# Minibinder swaps against a spider Pol polyprotein

A methionine, its flexible, oily side chain set partway along a lysine-rich helix, marks the site examined here. The target is the retrovirus-related Pol polyprotein from transposon TNT 1-94 of Araneus ventricosus.

Target sequence, possibly a single domain: MDVSRLQVKPLSGECDWPLWRYKINFVLNYHTDTLEVVEGKLEKPSQPPEGANEATFEKYKKVLMCYKKANTCAMMVLTNSMTEETMRNIMRFENAREVWLELHKLYEATSDNQLYNMYAFFSF

Starting 66-residue minibinder: MTRLERALREVERKIDAMPDPNFGLELMDELAAANRAYLRGEGTDEEARRFIASLRRIERKIEARQ

The predicted pose of the binder on its target:
Amino acid sequence: MDVSRLQVKPLSGECDWPLWRYKINFVLNYHTDTLEVVEGKLEKPSQPPEGANEATFEKYKKVLMCYKKANTCAMMVLTNSMTEETMRNIMRFENAREVWLELHKLYEATSDNQLYNMYAFFSF
Amino acid sequence: MTRLERALREVERKIDAMPDPNFGLELMDELAAANRAYLRGEGTDEEARRFIASLRRIERKIEARQ
């Protein structure tokens, strides 16, 4: 499957959130470590203490490169899938984990209430 | 994936191939900064050209080191 051709409608509001989140998960997962950064499973590594050996610094630099690549990709994927209005709510953040958490604060709680009201309406 | 996303990923691949990890990390910071500058704009053709120019500048630094 060519994930580069997966169309994700720009996130503009609460009604778009469940489908947008579902689709964006596939796009993020296509790229190495990108979903893991967004989910907080891959974190920016702490710099080793000054006296650490060369092997420790080499490992740190390798993990740091993986994190920076994944975070850059995640930022591009997330922000390319937003309207300018949504972008304004999250543009203060420089890492994808913070953007992801903010989107959940903005849309998931409200979207859950709207879905609940819809289901309650149709059930009667 | 967009044309610009593909271009960014190609430059990342070239950075990842660099044998000096400190130089690779510096180039990755430059790439991330170029990406952020593009994302803060309105997505105009001029902004896209500036982004591509930034990618080409990074590539020239890689070529000069080899």

All structures here are computed rather than measured, so every effect on binding is a prediction. Each mutant is made from and compared with the baseline, the best design so far. Swaps always refer to binder residues.

## 1. Asn22 to Glu and Phe51 to Ile

This pair is expected to reduce affinity, so the starting design remains the baseline. Helix 2 gains a negative charge and helix 3 loses an aromatic ring. Neither design can be placed reliably on the target, so contacts offer no explanation.

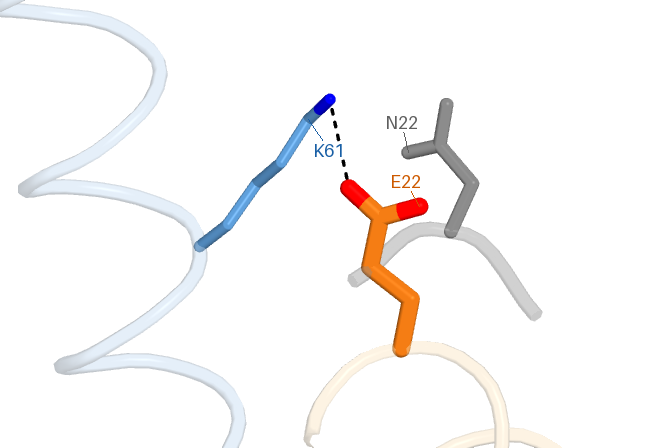
Asn22 to Glu beside target Lys61, with the old side chain gray, the new one orange and the target residue blue. Dashes in these pictures mark polar contacts in a single prediction; the text follows the consensus of the predictions, so the two can differ.

## 2. Glu5 to His and Leu25 to Val

Predicted affinity falls, and both swaps are dropped. Helix 1 loses an acid, while helix 2 takes a shorter, branched side chain. Valine generally suits helices less well than leucine, but the binder's position remains uncertain.

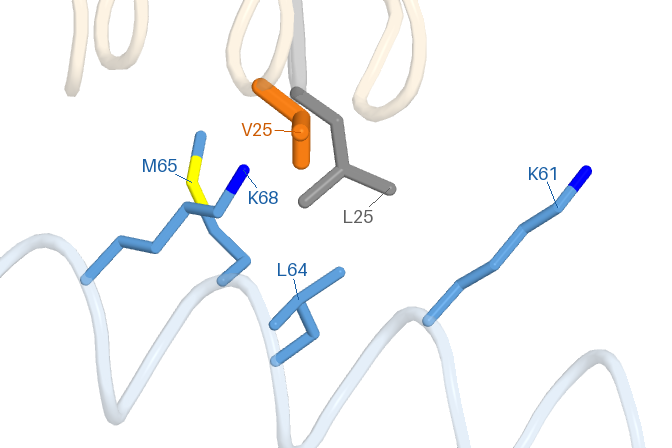
Leu25 to Val with target Lys61, Leu64, Met65 and Lys68.

## 3. Glu12 to Gln and Leu25 to Arg

Reduced affinity is expected here too, and the baseline stays. The binder becomes more positive and gives up a hydrophobic side chain, with no dependable pose to show which matters.

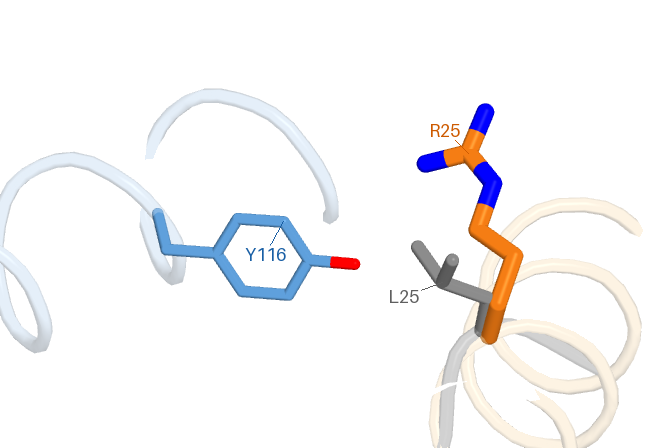
Leu25 to Arg near target Tyr116, with the old binder laid onto the new pose.

## 4. Leu8 to Tyr and Asp16 to Leu

The mutant is expected to reduce affinity and is set aside. Helix 1 gains a bulky ring and trades an acid for a hydrocarbon, still without settling on the target.

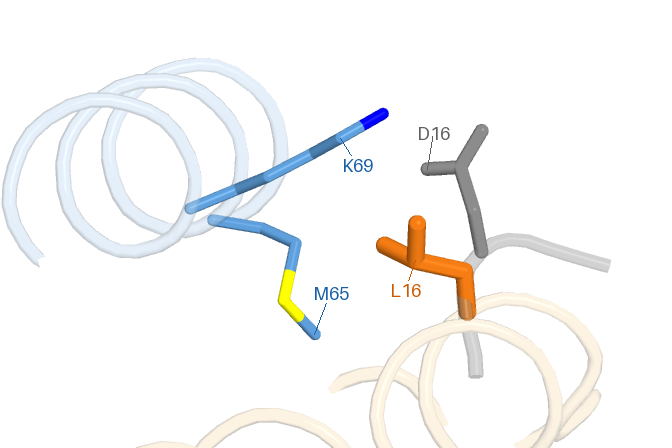
Asp16 to Leu with target Met65 and Lys69.

## 5. Met1 to Ile and Asp29 to Leu

Modeled affinity declines, leaving the starting design in place. The swaps alter the binder's first residue and make helix 2 greasier, but no trustworthy contacts emerge to explain the result.

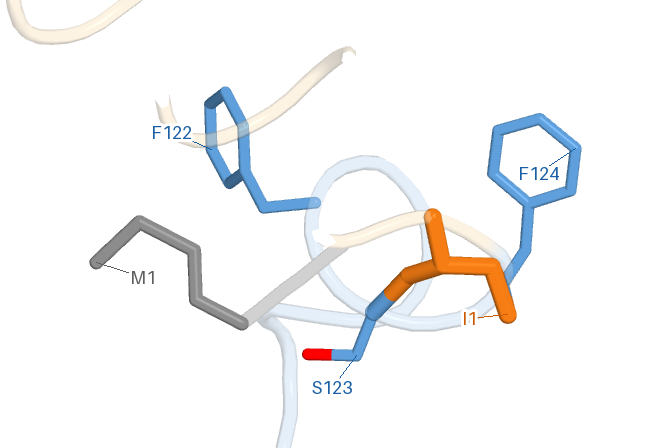
Met1 to Ile near target Phe122, Ser123 and Phe124, with the old binder laid onto the new pose.

## 6. Pro21 to Ile and Asn35 to Leu

Together these swaps are expected to enhance affinity greatly, and the mutant becomes the baseline. The binder now has a defined pose: Ile21 rests against target Lys61 and Lys62, and Leu35 against target Met76.

Lysine's long carbon stem and methionine both suit aliphatic partners, so helix 2 plausibly gains two well-spaced anchors. Removing proline may also change how that helix begins. Neither swap can be credited alone.

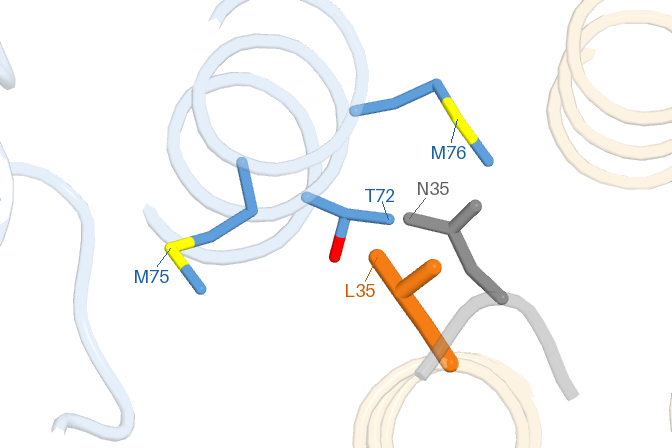
Asn35 to Leu with target Thr72, Met75 and Met76.

## 7. Leu4 to Phe and Arg40 to Ala

A large reduction in affinity is expected, so neither swap is kept. In the baseline, Leu4 only grazes target Met76 and Arg40 only grazes target Met91, yet the mutant loses its defined pose. Such light contacts do not explain the size of the loss.

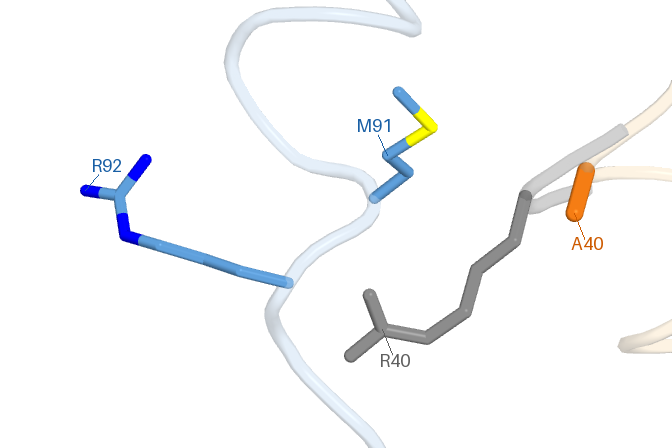
Arg40 to Ala with target Met91 and Arg92.

## 8. Ile21 to Gln and Met28 to Asp

This mutant is expected to reduce affinity sharply and is discarded. Baseline Ile21 meets target Lys61 and Lys62, while Met28 lies among target Met65, Lys68 and Lys69. With polar replacements, no reliable pose remains. Despite its positive charge, this patch seems to favor nonpolar partners at these positions.

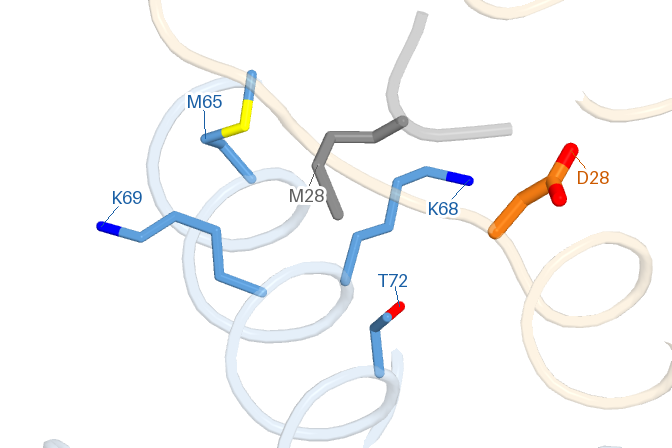
Met28 to Asp with target Met65, Lys68, Lys69 and Thr72, the mutant laid onto the earlier pose.

## 9. Leu25 to Phe and Arg40 to Val

Predicted affinity drops steeply, and the baseline holds. Leu25 fits among target Lys61, Leu64, Met65 and Lys68, and Arg40 brushes target Met91, whereas the mutant cannot be placed with confidence. A rigid ring may fit poorly in leucine's space, though valine could share the blame.

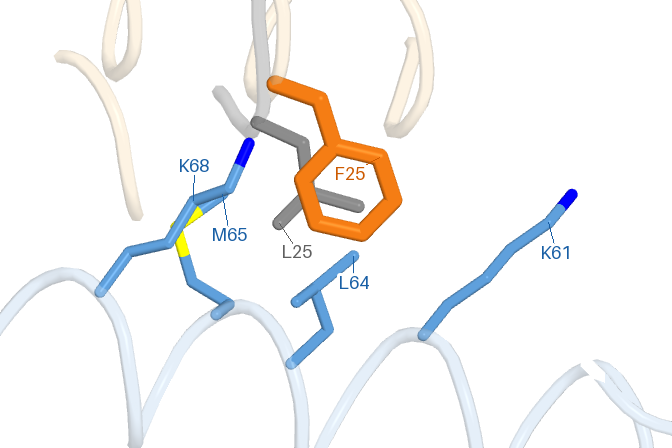
Leu25 to Phe with target Lys61, Leu64, Met65 and Lys68.

## 10. Ile21 to Ala and Arg40 to Gln

These swaps are expected to reduce affinity greatly and are not retained. Ala21 still touches target Lys61 but no longer reaches Lys62, while Gln40 sits more firmly against target Met91.

Elsewhere, binder Met28 reaches target Thr72 and binder Arg36 hydrogen-bonds to the backbone of target Met91. However, binder Glu5 loses its hydrogen bond to target Asn80, and binder Asp16 and Leu31 lose packing against target Lys69 and Thr72, respectively. A shortened anchor at 21 may let the interface shift.

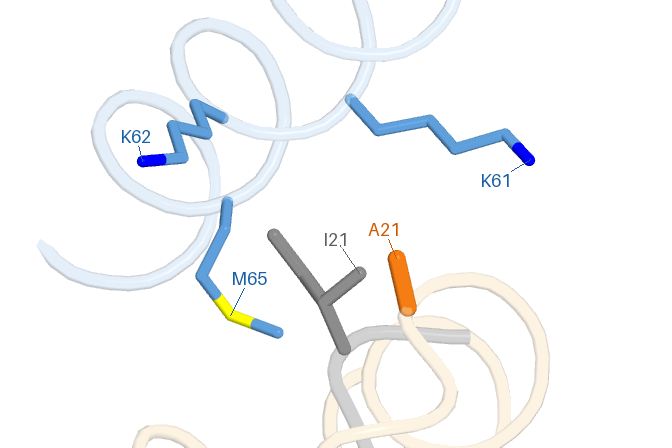
Ile21 to Ala with target Lys61, Lys62 and Met65.

## 11. Leu35 to Met and Leu39 to Tyr

Much weaker binding is predicted, so the baseline is unchanged. Its Leu35 contacts target Met76, and its Leu39 contacts target Thr79 and Met87. The mutant has no settled pose, suggesting that this surface needs a particular shape as well as hydrophobicity.

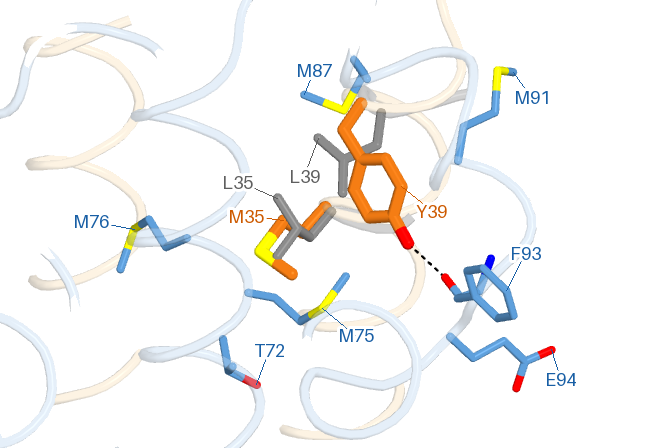
Leu35 to Met and Leu39 to Tyr with target Thr72, Met75, Met76, Met87, Met91, Phe93 and Glu94.

## 12. Asp16 to Val and Leu35 to Val

The pair is expected to reduce affinity severely and is dropped. Asp16 gives up its salt bridge and packing with target Lys69, and position 35 leaves target Met76. The binder adopts another pose, with Val16 against target Phe26 and Val35 against target Met118, Phe121 and Phe122. These oily contacts apparently do not compensate.

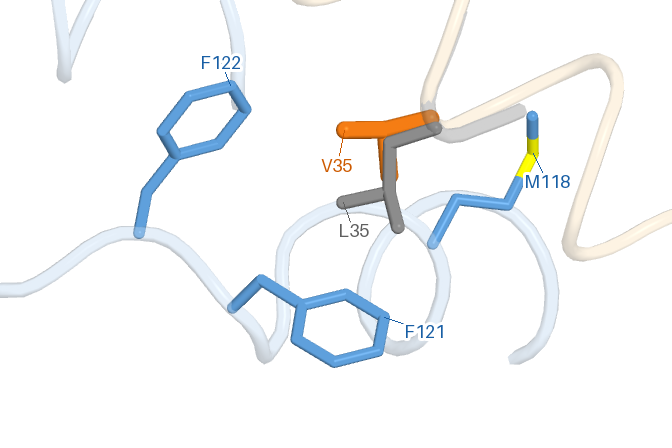
Leu35 to Val near target Met118, Phe121 and Phe122, with the old binder laid onto the new pose.

## 13. Met1 to Gln and Glu42 to Gly

Enhanced affinity is expected, and both swaps enter the baseline. Met1 has no steady partner, whereas Gln1 lies against target Asn80 and makes a backbone hydrogen bond with it, as binder Glu5 loses its own bond to that residue. Glu42's salt bridge and packing with target Arg88 give way to faint Gly42 contacts with target Glu84 and Met87. The gain could reflect the new terminal contact or glycine's freedom in the loop.

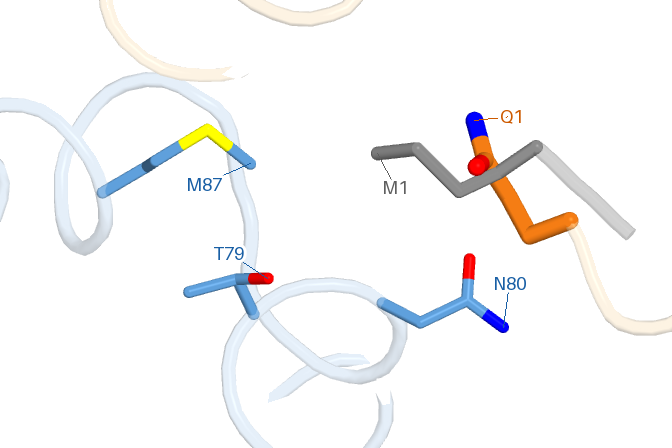
Met1 to Gln with target Thr79, Asn80 and Met87.

## 14. Gln1 to Met and Asp16 to Thr

This combination is expected to reduce affinity greatly, so Gln1 and Asp16 stay. Their contacts with target Asn80 and Lys69 disappear, and Thr16 meets target Tyr22 in a different pose. As in mutant 12, relocation accompanies the loss of Asp16, suggesting that its salt bridge helps orient the binder, although neither mutant isolates it.

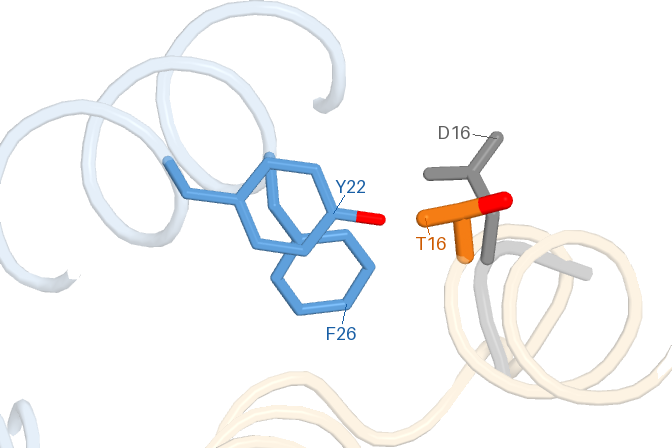
Asp16 to Thr near target Tyr22 and Phe26, with the old binder laid onto the new pose.

## 15. Asn22 to Asp and Arg36 to Leu

Predicted affinity rises, making this the baseline. Position 22 exchanges a hydrogen bond to target Lys61 for a salt bridge and close packing. Leu36 stays against target Glu94 without arginine's salt bridge, while binder Arg40 takes up that pairing and hydrogen-bonds to the backbone of target Met91. Better charge matching near the lysines may contribute.

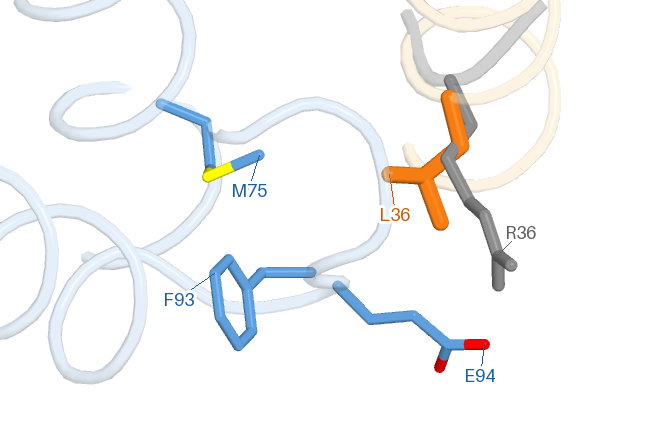
Arg36 to Leu with target Met75, Phe93 and Glu94.

## 16. Thr2 to Ser and Leu39 to Ile

The swaps are expected to enhance affinity, and both are kept. Position 2 has no steady target contact either way. Ile39 retains target Thr79 and Met87 and adds Met91, so its branching may fit better, though an indirect effect of Ser2 is possible. Binder Asp22 loses packing against target Lys61 but keeps the salt bridge.

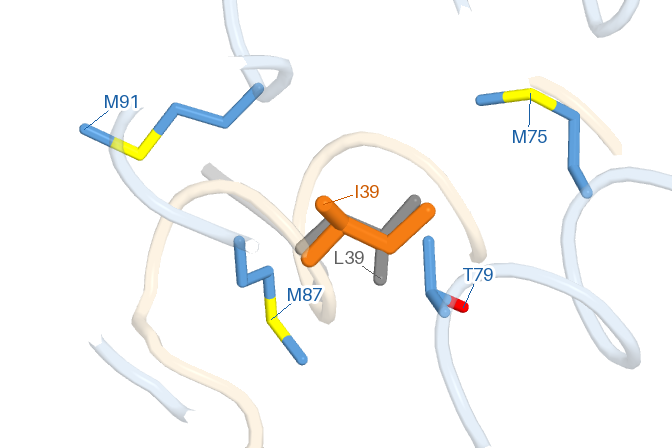
Leu39 to Ile with target Met75, Thr79, Met87 and Met91.

## What the target wants

Mutant 16 is the best design overall, with a confidently modeled interface and far higher predicted affinity than the start. It carries the swaps from mutants 6, 13, 15 and 16.

Final sequence: QSRLERALREVERKIDAMPDIDFGLELMDELAAALLAYIRGGGTDEEARRFIASLRRIERKIEARQ

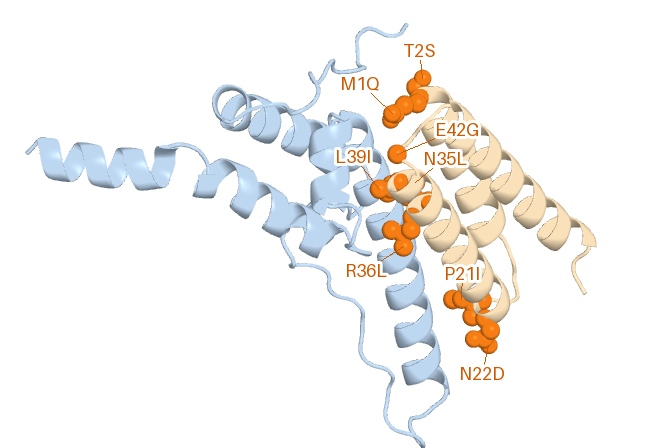
The final complex, with the target pale blue, the binder pale orange and side chains that differ from the start as orange spheres.

The predictions favor a nonpolar stripe along binder helix 2. Ile21, Leu25 and Met28 cover the target's lysine-rich stretch around Met65, while Leu31, Leu35 and Ile39 follow the target surface from Thr72 past Met76 to Met87 and Met91. Binder Leu4, Leu8 and Phe51 also gather around target Met76.

Polar partners are favored around this stripe. Binder Asp16, Asp22 and Asp29 pair with target Lys69, Lys61 and Lys68, respectively. Binder Gln1 meets target Asn80, and binder Arg40 hydrogen-bonds to the backbone of target Met91 and Arg92.

Because all swaps come in pairs, single-position advice is inferred. The predictions argue against small or polar residues at binder position 21, an acid at 28, aromatic rings at 25 or 39, and replacing Asp16, Leu35 or Arg40. They favor medium-sized nonpolar side chains along the center, with acids placed to meet the target's lysine tips.